Nanobody recognition of an archaeal SprT-like protein

The target was an archaeal SprT-like domain-containing protein, possibly one domain of a longer chain. Its site was a mostly helical surface, where nonpolar and aromatic side chains lay among polar and charged ones. All structures and binding outcomes here were computed, and none was measured in an assay.

Target sequence: MRDNNWLESTFETIYEKLIPEIERENEITIRFGKFWKNKFGQISLQKDGSSQILINSFFRNKEIPEYIIHTTIAHELIHYMHGFQSPREQQFRYPHQGNIVNKELKKRGFGQLLELEKNWVRTIWWPTHKSLSSQRKSHMLFTD

Starting nanobody: EVQLVESGGGLVQAGGSLRLSCVASGITISNSVMAWYRQPPGNERDWVATIFLDLAYYADSVKGRFTVSRDNAKNTLYLQMNSLEPEDTATYYCWDDDNQIWGQGTLVTVSS

Predicted starting complex, target first:
Amino acid sequence: MRDNNWLESTFETIYEKLIPEIERENEITIRFGKFWKNKFGQISLQKDGSSQILINSFFRNKEIPEYIIHTTIAHELIHYMHGFQSPREQQFRYPHQGNIVNKELKKRGFGQLLELEKNWVRTIWWPTHKSLSSQRKSHMLFTD
Amino acid sequence: EVQLVESGGGLVQAGGSLRLSCVASGITISNSVMAWYRQPPGNERDWVATIFLDLAYYADSVKGRFTVSRDNAKNTLYLQMNSLEPEDTATYYCWDDDNQIWGQGTLVTVSS
Repeated sequence: MRDNNWLESTFETIYEKLIPEIERENEITIRFGKFWKNKFGQISLQKDGSSQILINSFFRNKEIPEYIIHTTIAHELIHYMHGFQSPREQQFRYPHQGNIVNKELKKRGFGQLLELEKNWVRTIWWPTHKSLSSQRKSHMLFTD
Repeated sequence: EVQLVESGGGLVQAGGSLRLSCVASGITISNSVMAWYRQPPGNERDWVATIFLDLAYYADSVKGRFTVSRDNAKNTLYLQMNSLEPEDTATYYCWDDDNQIWGQGTLVTVSS
């Protein structure tokens, strides 16, 4: 199982590859969050002024390819750069208008990884999520 | 002229190793997203590995057996293939995602 220490190290690697020129204007934190069916991650500006990235806790399972976690982190960091959930000046009216996240990711070298993610979601994610959800429910039944 | 030229393919017995090379000319690949794909006989082209700066990603079928690397001084992408299986038989292609260019391919045949 992947843990938050692995995730924090991975976040730093992706930050350096994706947006090395962007100064952090606040603290950015990352951890595994909830078990989501339709959501891979999120970024939220917190009351203490930090920005928090949460990654789907199903992704703790090493069955989930690392590139899925990398593209998820990258997606949230583009939101941060564009000024969403961030102290940075907001560059766009809406965070997903005009495919701006994917356009930026492609410019920054994540285009091929986005295609891999798209294929994985279409062909693998739903069976994988169903299997992992059954394992979690069975564990909770027996371990209390 | 801009091109990618693969080499190093051939016939090898199962359990063996090969190192594929992809030499780029007319472009510099040092900062490109580079990948290896393979096309088994009669099948579609499948993703094998990607290198992005110092990050490497692998298809599940090759993870732990194949290693992608790059020599910037030689402008060359490599694929080290170990513990080869008959299912690895394919034409292997080099891909430069930044420039959207395919190489011509090199055939790898793994015999039982």

Residues were numbered sequentially along each chain, not by an antibody scheme. Every swap was made in the nanobody, and each variant was built from and compared with the best design so far, called the reference.

1. T50Y changed a CDR2 threonine that lay against the target's Q112 and hydrogen-bonded to it. Carrying T50Y, the binder was predicted to bind worse than the reference. No reliable pose emerged, and the swap was dropped. Tyrosine also offers a hydroxyl, but at the end of a long ring, probably beyond the reach of the original bond.

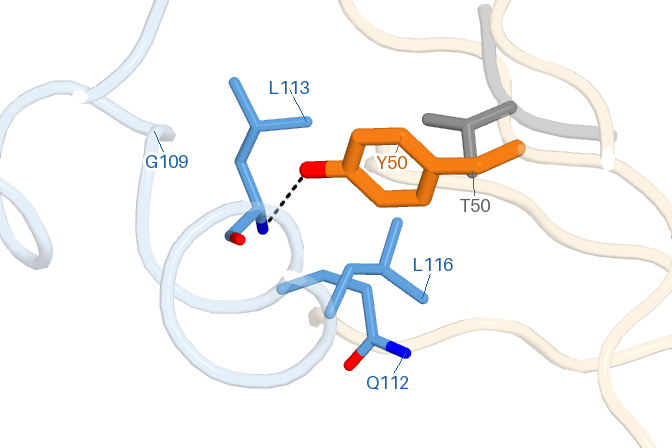
T50Y beside target G109, Q112, L113 and L116, with the old side chain gray, the new one orange and target residues blue. In every panel, a dashed line is a polar contact in that particular model; the text counts only contacts that most of the models share.

2. L55F replaced a CDR2 leucine that rested on the target's T13 and K17. According to the prediction, L55F made the binder far better at holding the target, and this variant became the reference. The phenylalanine kept target T13, gave up K17 and reached I14 and H70. Its broad ring likely covered this patch more fully than leucine could. The salt bridge from binder D54 to target K17 no longer persisted, so it appeared dispensable.

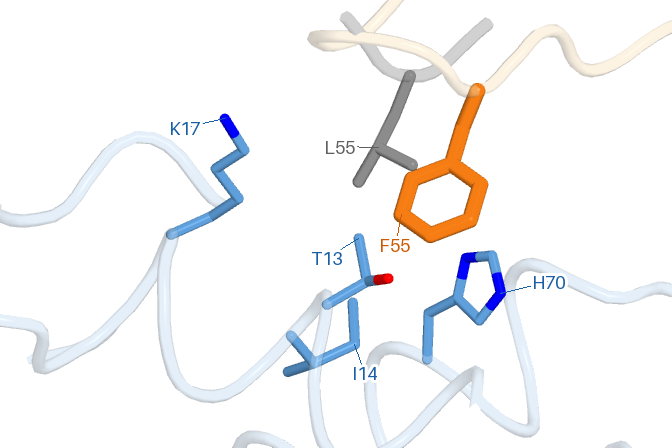
L55F with target T13, I14, K17 and H70.

3. L53Q+Y57R altered two CDR2 residues. L53 had touched the target's K17, while Y57 lay across target E66, Y67, H70 and L113 and hydrogen-bonded to H70. In the model, the pair seemed to diminish affinity sharply and was discarded. The binder's placement became uncertain. Both swaps traded nonpolar surface for polar groups that are costly to bury, though their effects could not be separated here.

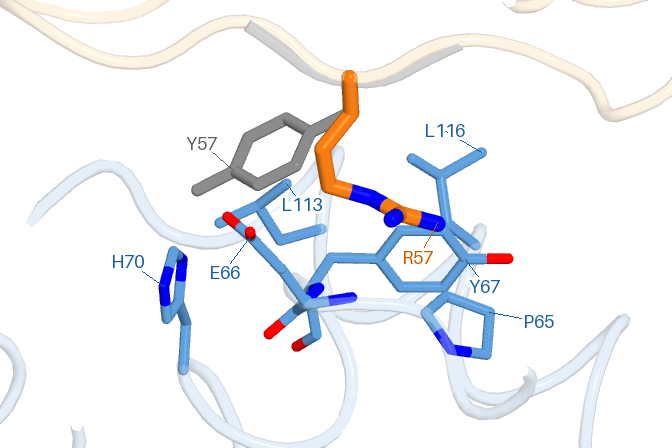
Y57R, overlaid on the earlier design's pose, with target E66, Y67, H70 and L113.

4. F52R exchanged a CDR2 phenylalanine that sat against the target's F110 and L113. Given F52R, the model expected greatly diminished binding, and the reference stood. It found no dependable arrangement for the complex. Arginine probably brought an unpaired charge onto a hydrophobic patch, close to the target's likewise positive K17.

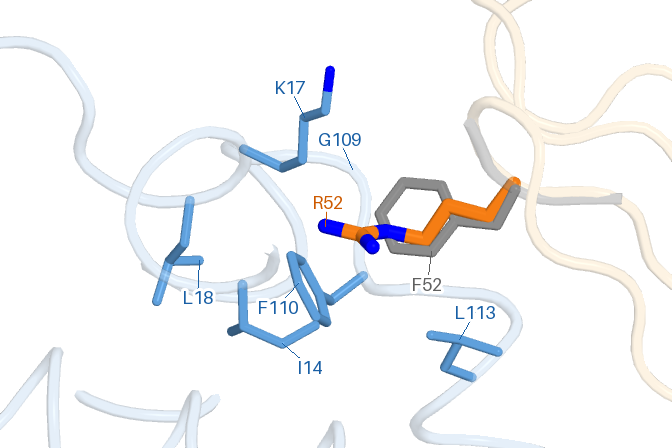
F52R, overlaid on the earlier design's pose, with target K17, L18, F110 and L113.

5. D54L+F55H changed neighbors in CDR2. D54 had no lasting contact with the target, whereas F55 covered target T13, I14 and H70. As a result of these swaps, much predicted affinity was lost, and neither was kept. The pose was unresolved. A more polar ring might have suited the patch poorly, or losing the aspartate might have disturbed the loop.

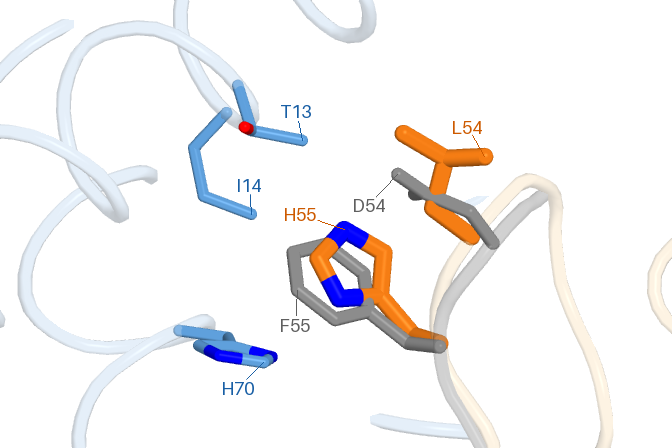
D54L+F55H, overlaid on the earlier design's pose, with target T13, I14 and H70.

6. Y57S+D97L paired changes in CDR2 and CDR3. Y57 spanned the target's E66, Y67, H70 and L113, and D97 met target Q112 and hydrogen-bonded to its backbone. Carrying both, the binder was predicted to bind far worse than the reference, which was retained. No trustworthy pose was obtained. Serine is too short to replace a ring's packing, and a leucine side chain cannot hydrogen-bond, so either loss could have mattered.

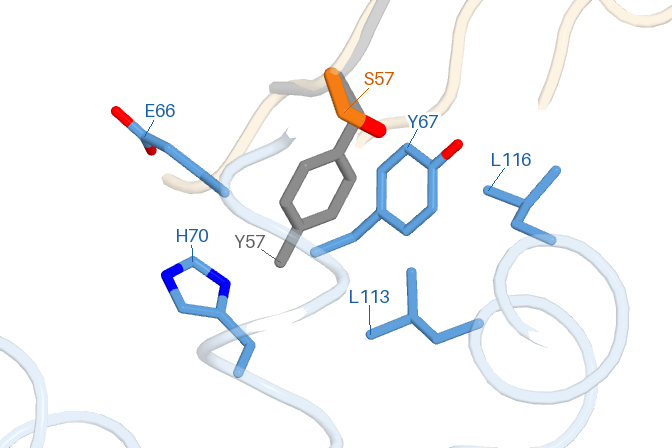
Y57S, overlaid on the earlier design's pose, with target E66, Y67, H70 and L113.

7. F55H was tried alone, at the CDR2 ring touching the target's T13, I14 and H70. According to the prediction, it made the binder far worse at holding the target, and it was set aside. The complex again lacked a settled pose. This swap was thus enough to account for variant 5, leaving the effect of D54L unknown. The patch apparently needed a hydrophobic side chain, and aromatic character alone did not suffice.

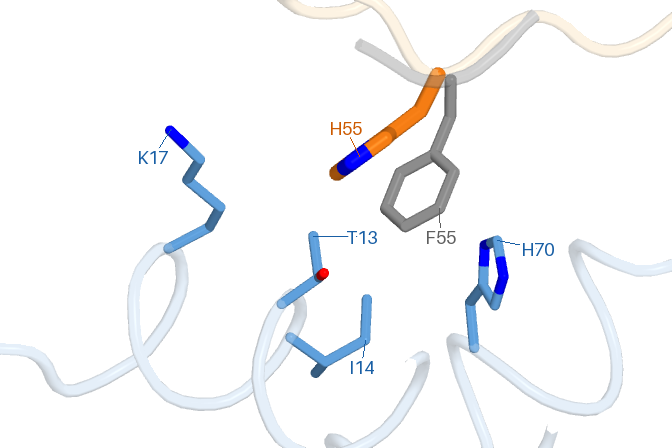
F55H, overlaid on the earlier design's pose, with target T13, I14, K17 and H70.

8. D98Q replaced a CDR3 aspartate that made no consistent target contact. The swap seemed to enhance computed affinity and was carried into a new reference. The glutamine only grazed target K107, R108 and G109. Elsewhere, binder V33 came to rest on target Q112 and L113, and binder A35 on Q112. A small shift in seating may have helped, since the glutamine's own contacts hardly explained the gain.

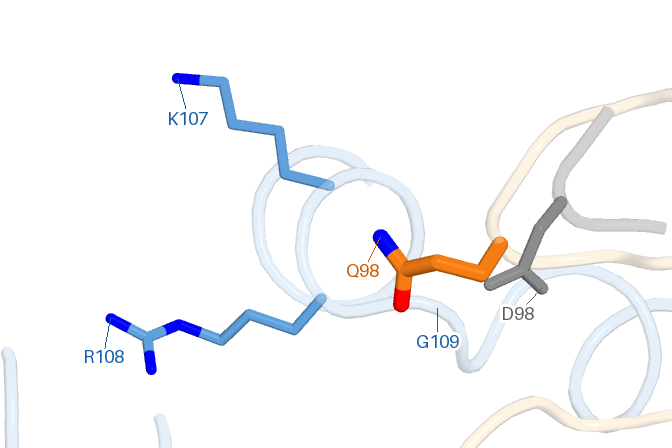
D98Q with target K107, R108 and G109.

9. T50N+Y57M changed two CDR2 hydrogen-bonding residues. T50 bonded to the target's Q112, and Y57 to target H70 while also touching E66, Y67 and L113. Given this pair, the model expected much weaker binding, so the reference was unchanged. It could not place the binder with confidence. Asparagine presents its polar atoms differently from threonine, and methionine lacks both ring and hydroxyl; either could have been responsible.

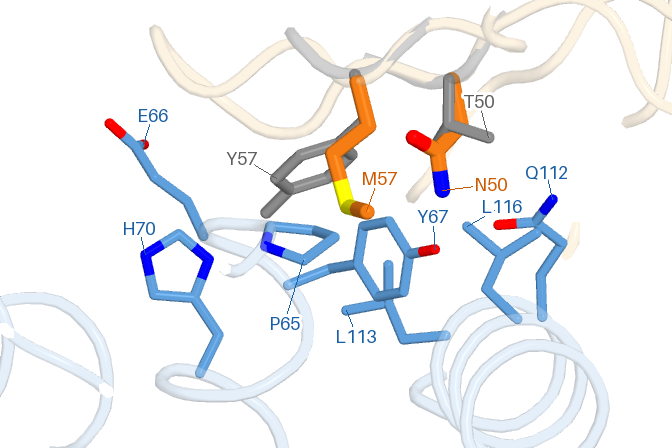
T50N+Y57M, overlaid on the earlier design's pose, with target Y67, H70, Q112 and L113.

10. F55R+D97T again combined CDR2 and CDR3. In this reference, F55 touched the target's T13 and H70, while D97 lay against target G111 and Q112 and hydrogen-bonded to the backbone of both. With these swaps, predicted affinity fell steeply, and both were discarded. No credible pose remained. A charge at binder position 55 plausibly fared as histidine had, although threonine might also have missed the aspartate's backbone bonds.

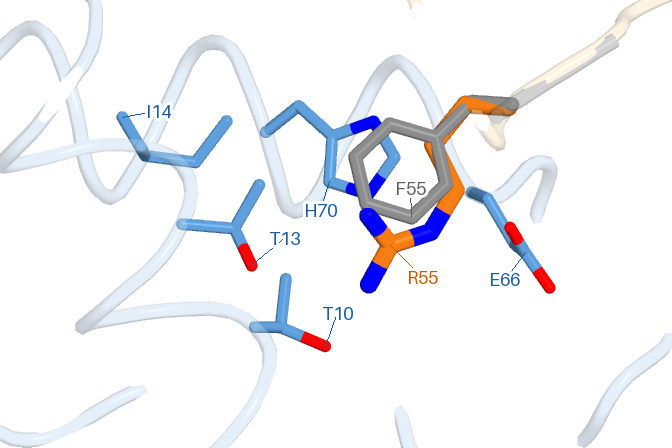
F55R, overlaid on the earlier design's pose, with target T13, I14, E66 and H70.

11. F52M+L53W altered adjacent CDR2 residues. F52 then touched the target's K17, F110 and L113, and L53 only K17. Carrying the pair, the binder was predicted to bind better than the reference and took its place. Methionine retained target F110 and L113, while tryptophan spread over I14, K17, L18 and F110. Binder V33 moved from target Q112 and L113 to G109, and binder A35 left Q112. Binder W47 picked up target Y67, and binder F55 regained I14. The indole probably buried more nonpolar surface, perhaps in room left by the flexible methionine, but neither swap was tested alone.

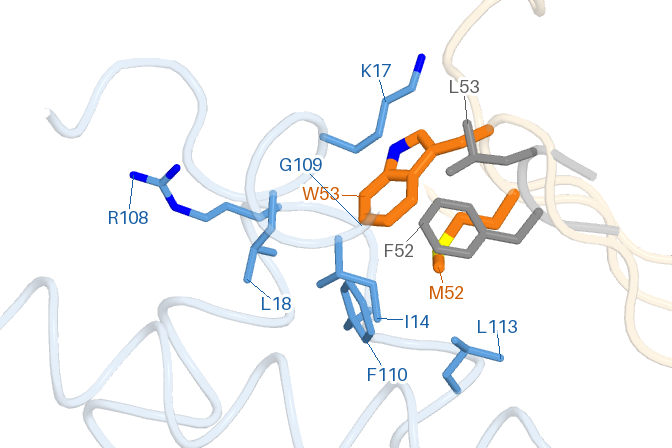
F52M+L53W with target I14, K17, L18, F110 and L113.

12. Y57W replaced the CDR2 tyrosine that bonded to the target's H70 and lay across E66, Y67 and L113. According to the prediction, the binder became far worse at holding the target, and the tyrosine stayed. The variant had no well-defined pose. Tryptophan is aromatic too, but bulkier and without the hydroxyl, which suggested that exact shape, the hydrogen bond or both mattered.

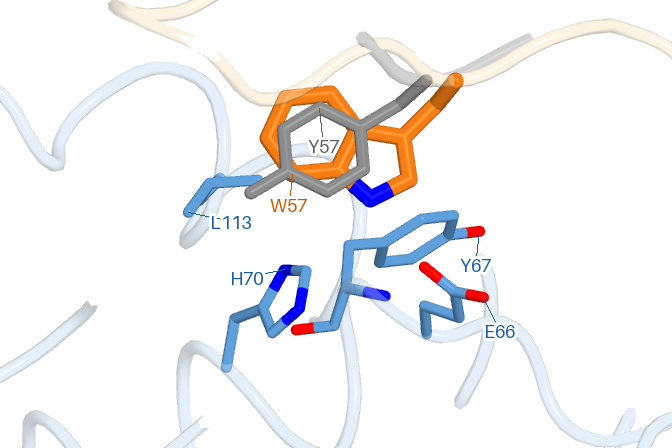
Y57W with target E66, Y67, H70 and L113.

13. T28I changed a CDR1 threonine with no regular target contact. The swap seemed to leave modelled affinity essentially intact and was not adopted. Isoleucine made no lasting contact either, so its added hydrophobic surface presumably had nothing to bind.

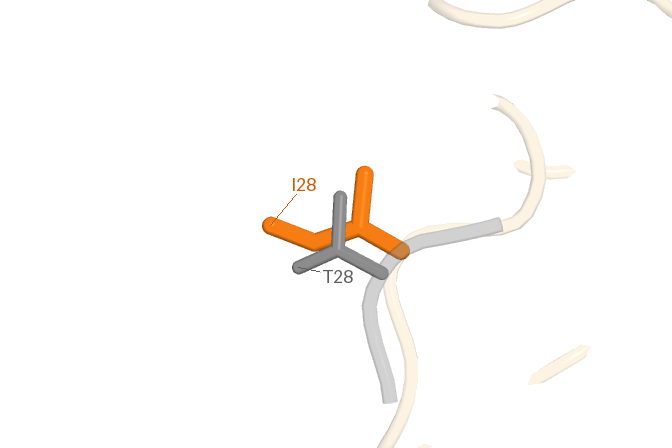
T28I, with no target residue near enough to be drawn.

14. V33T replaced a CDR1 valine that rested on the target's G109. Given V33T, the model expected improved binding, and the variant became the reference. Threonine hydrogen-bonded to the backbone of target G109, and binder D97 recovered a bond to the backbone of target G111. Threonine nearly matches valine in shape, so it likely supplied a partner for the exposed loop backbone without disturbing the fit.

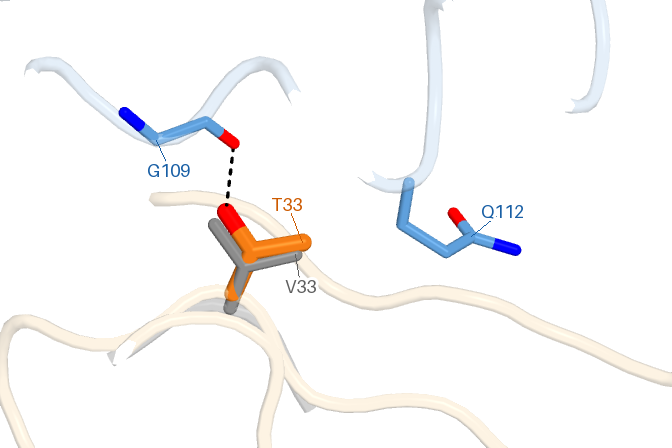
V33T with target G109 and Q112.

15. Y57R was tried alone, at the CDR2 tyrosine contacting the target's E66, Y67, H70 and L113. As a result of Y57R, predicted affinity was greatly reduced, and the reference held. No convincing pose was found. Any attraction to target E66 apparently failed to repay the lost ring and hydroxyl. This swap could therefore have explained variant 3, though the background differed.

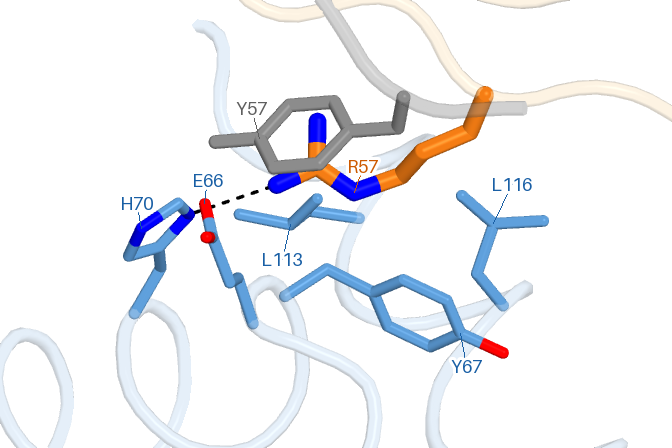
Y57R with target E66, Y67, H70, L113 and L116.

The best design was variant 14, carrying V33T+F52M+L53W+L55F+D98Q. It was predicted to bind far better than the starting nanobody, with a confidently modelled interface.

Final nanobody: EVQLVESGGGLVQAGGSLRLSCVASGITISNSTMAWYRQPPGNERDWVATIMWDFAYYADSVKGRFTVSRDNAKNTLYLQMNSLEPEDTATYYCWDDQNQIWGQGTLVTVSS

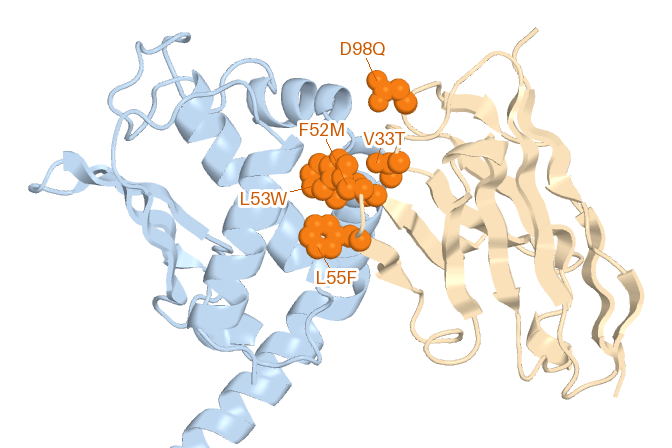
The final complex, with the target pale blue, the binder pale orange and side chains changed from the start as orange spheres.

The predictions favored a hydrophobic CDR2 face. Binder F55 covered target T13, I14 and H70, while binder M52 and W53, favored as a pair, covered I14, K17, L18, F110 and L113. Binder Y57 joined broad packing to a hydrogen bond with target H70, and every variant replacing it fared far worse. The framework's W47, never varied, added packing on target Y67 and L116.

Beside that face, the predictions favored well-placed polar groups: binder T33 for the backbone of target G109, D97 for the backbone of G111 and Q112, and T50 with Y37 for Q112. They also preferred glutamine to aspartate at binder position 98, for unclear reasons. They argued against arginine at binder positions 52 and 57, histidine at 55, and the added bulk of tyrosine at 50 or tryptophan at 57.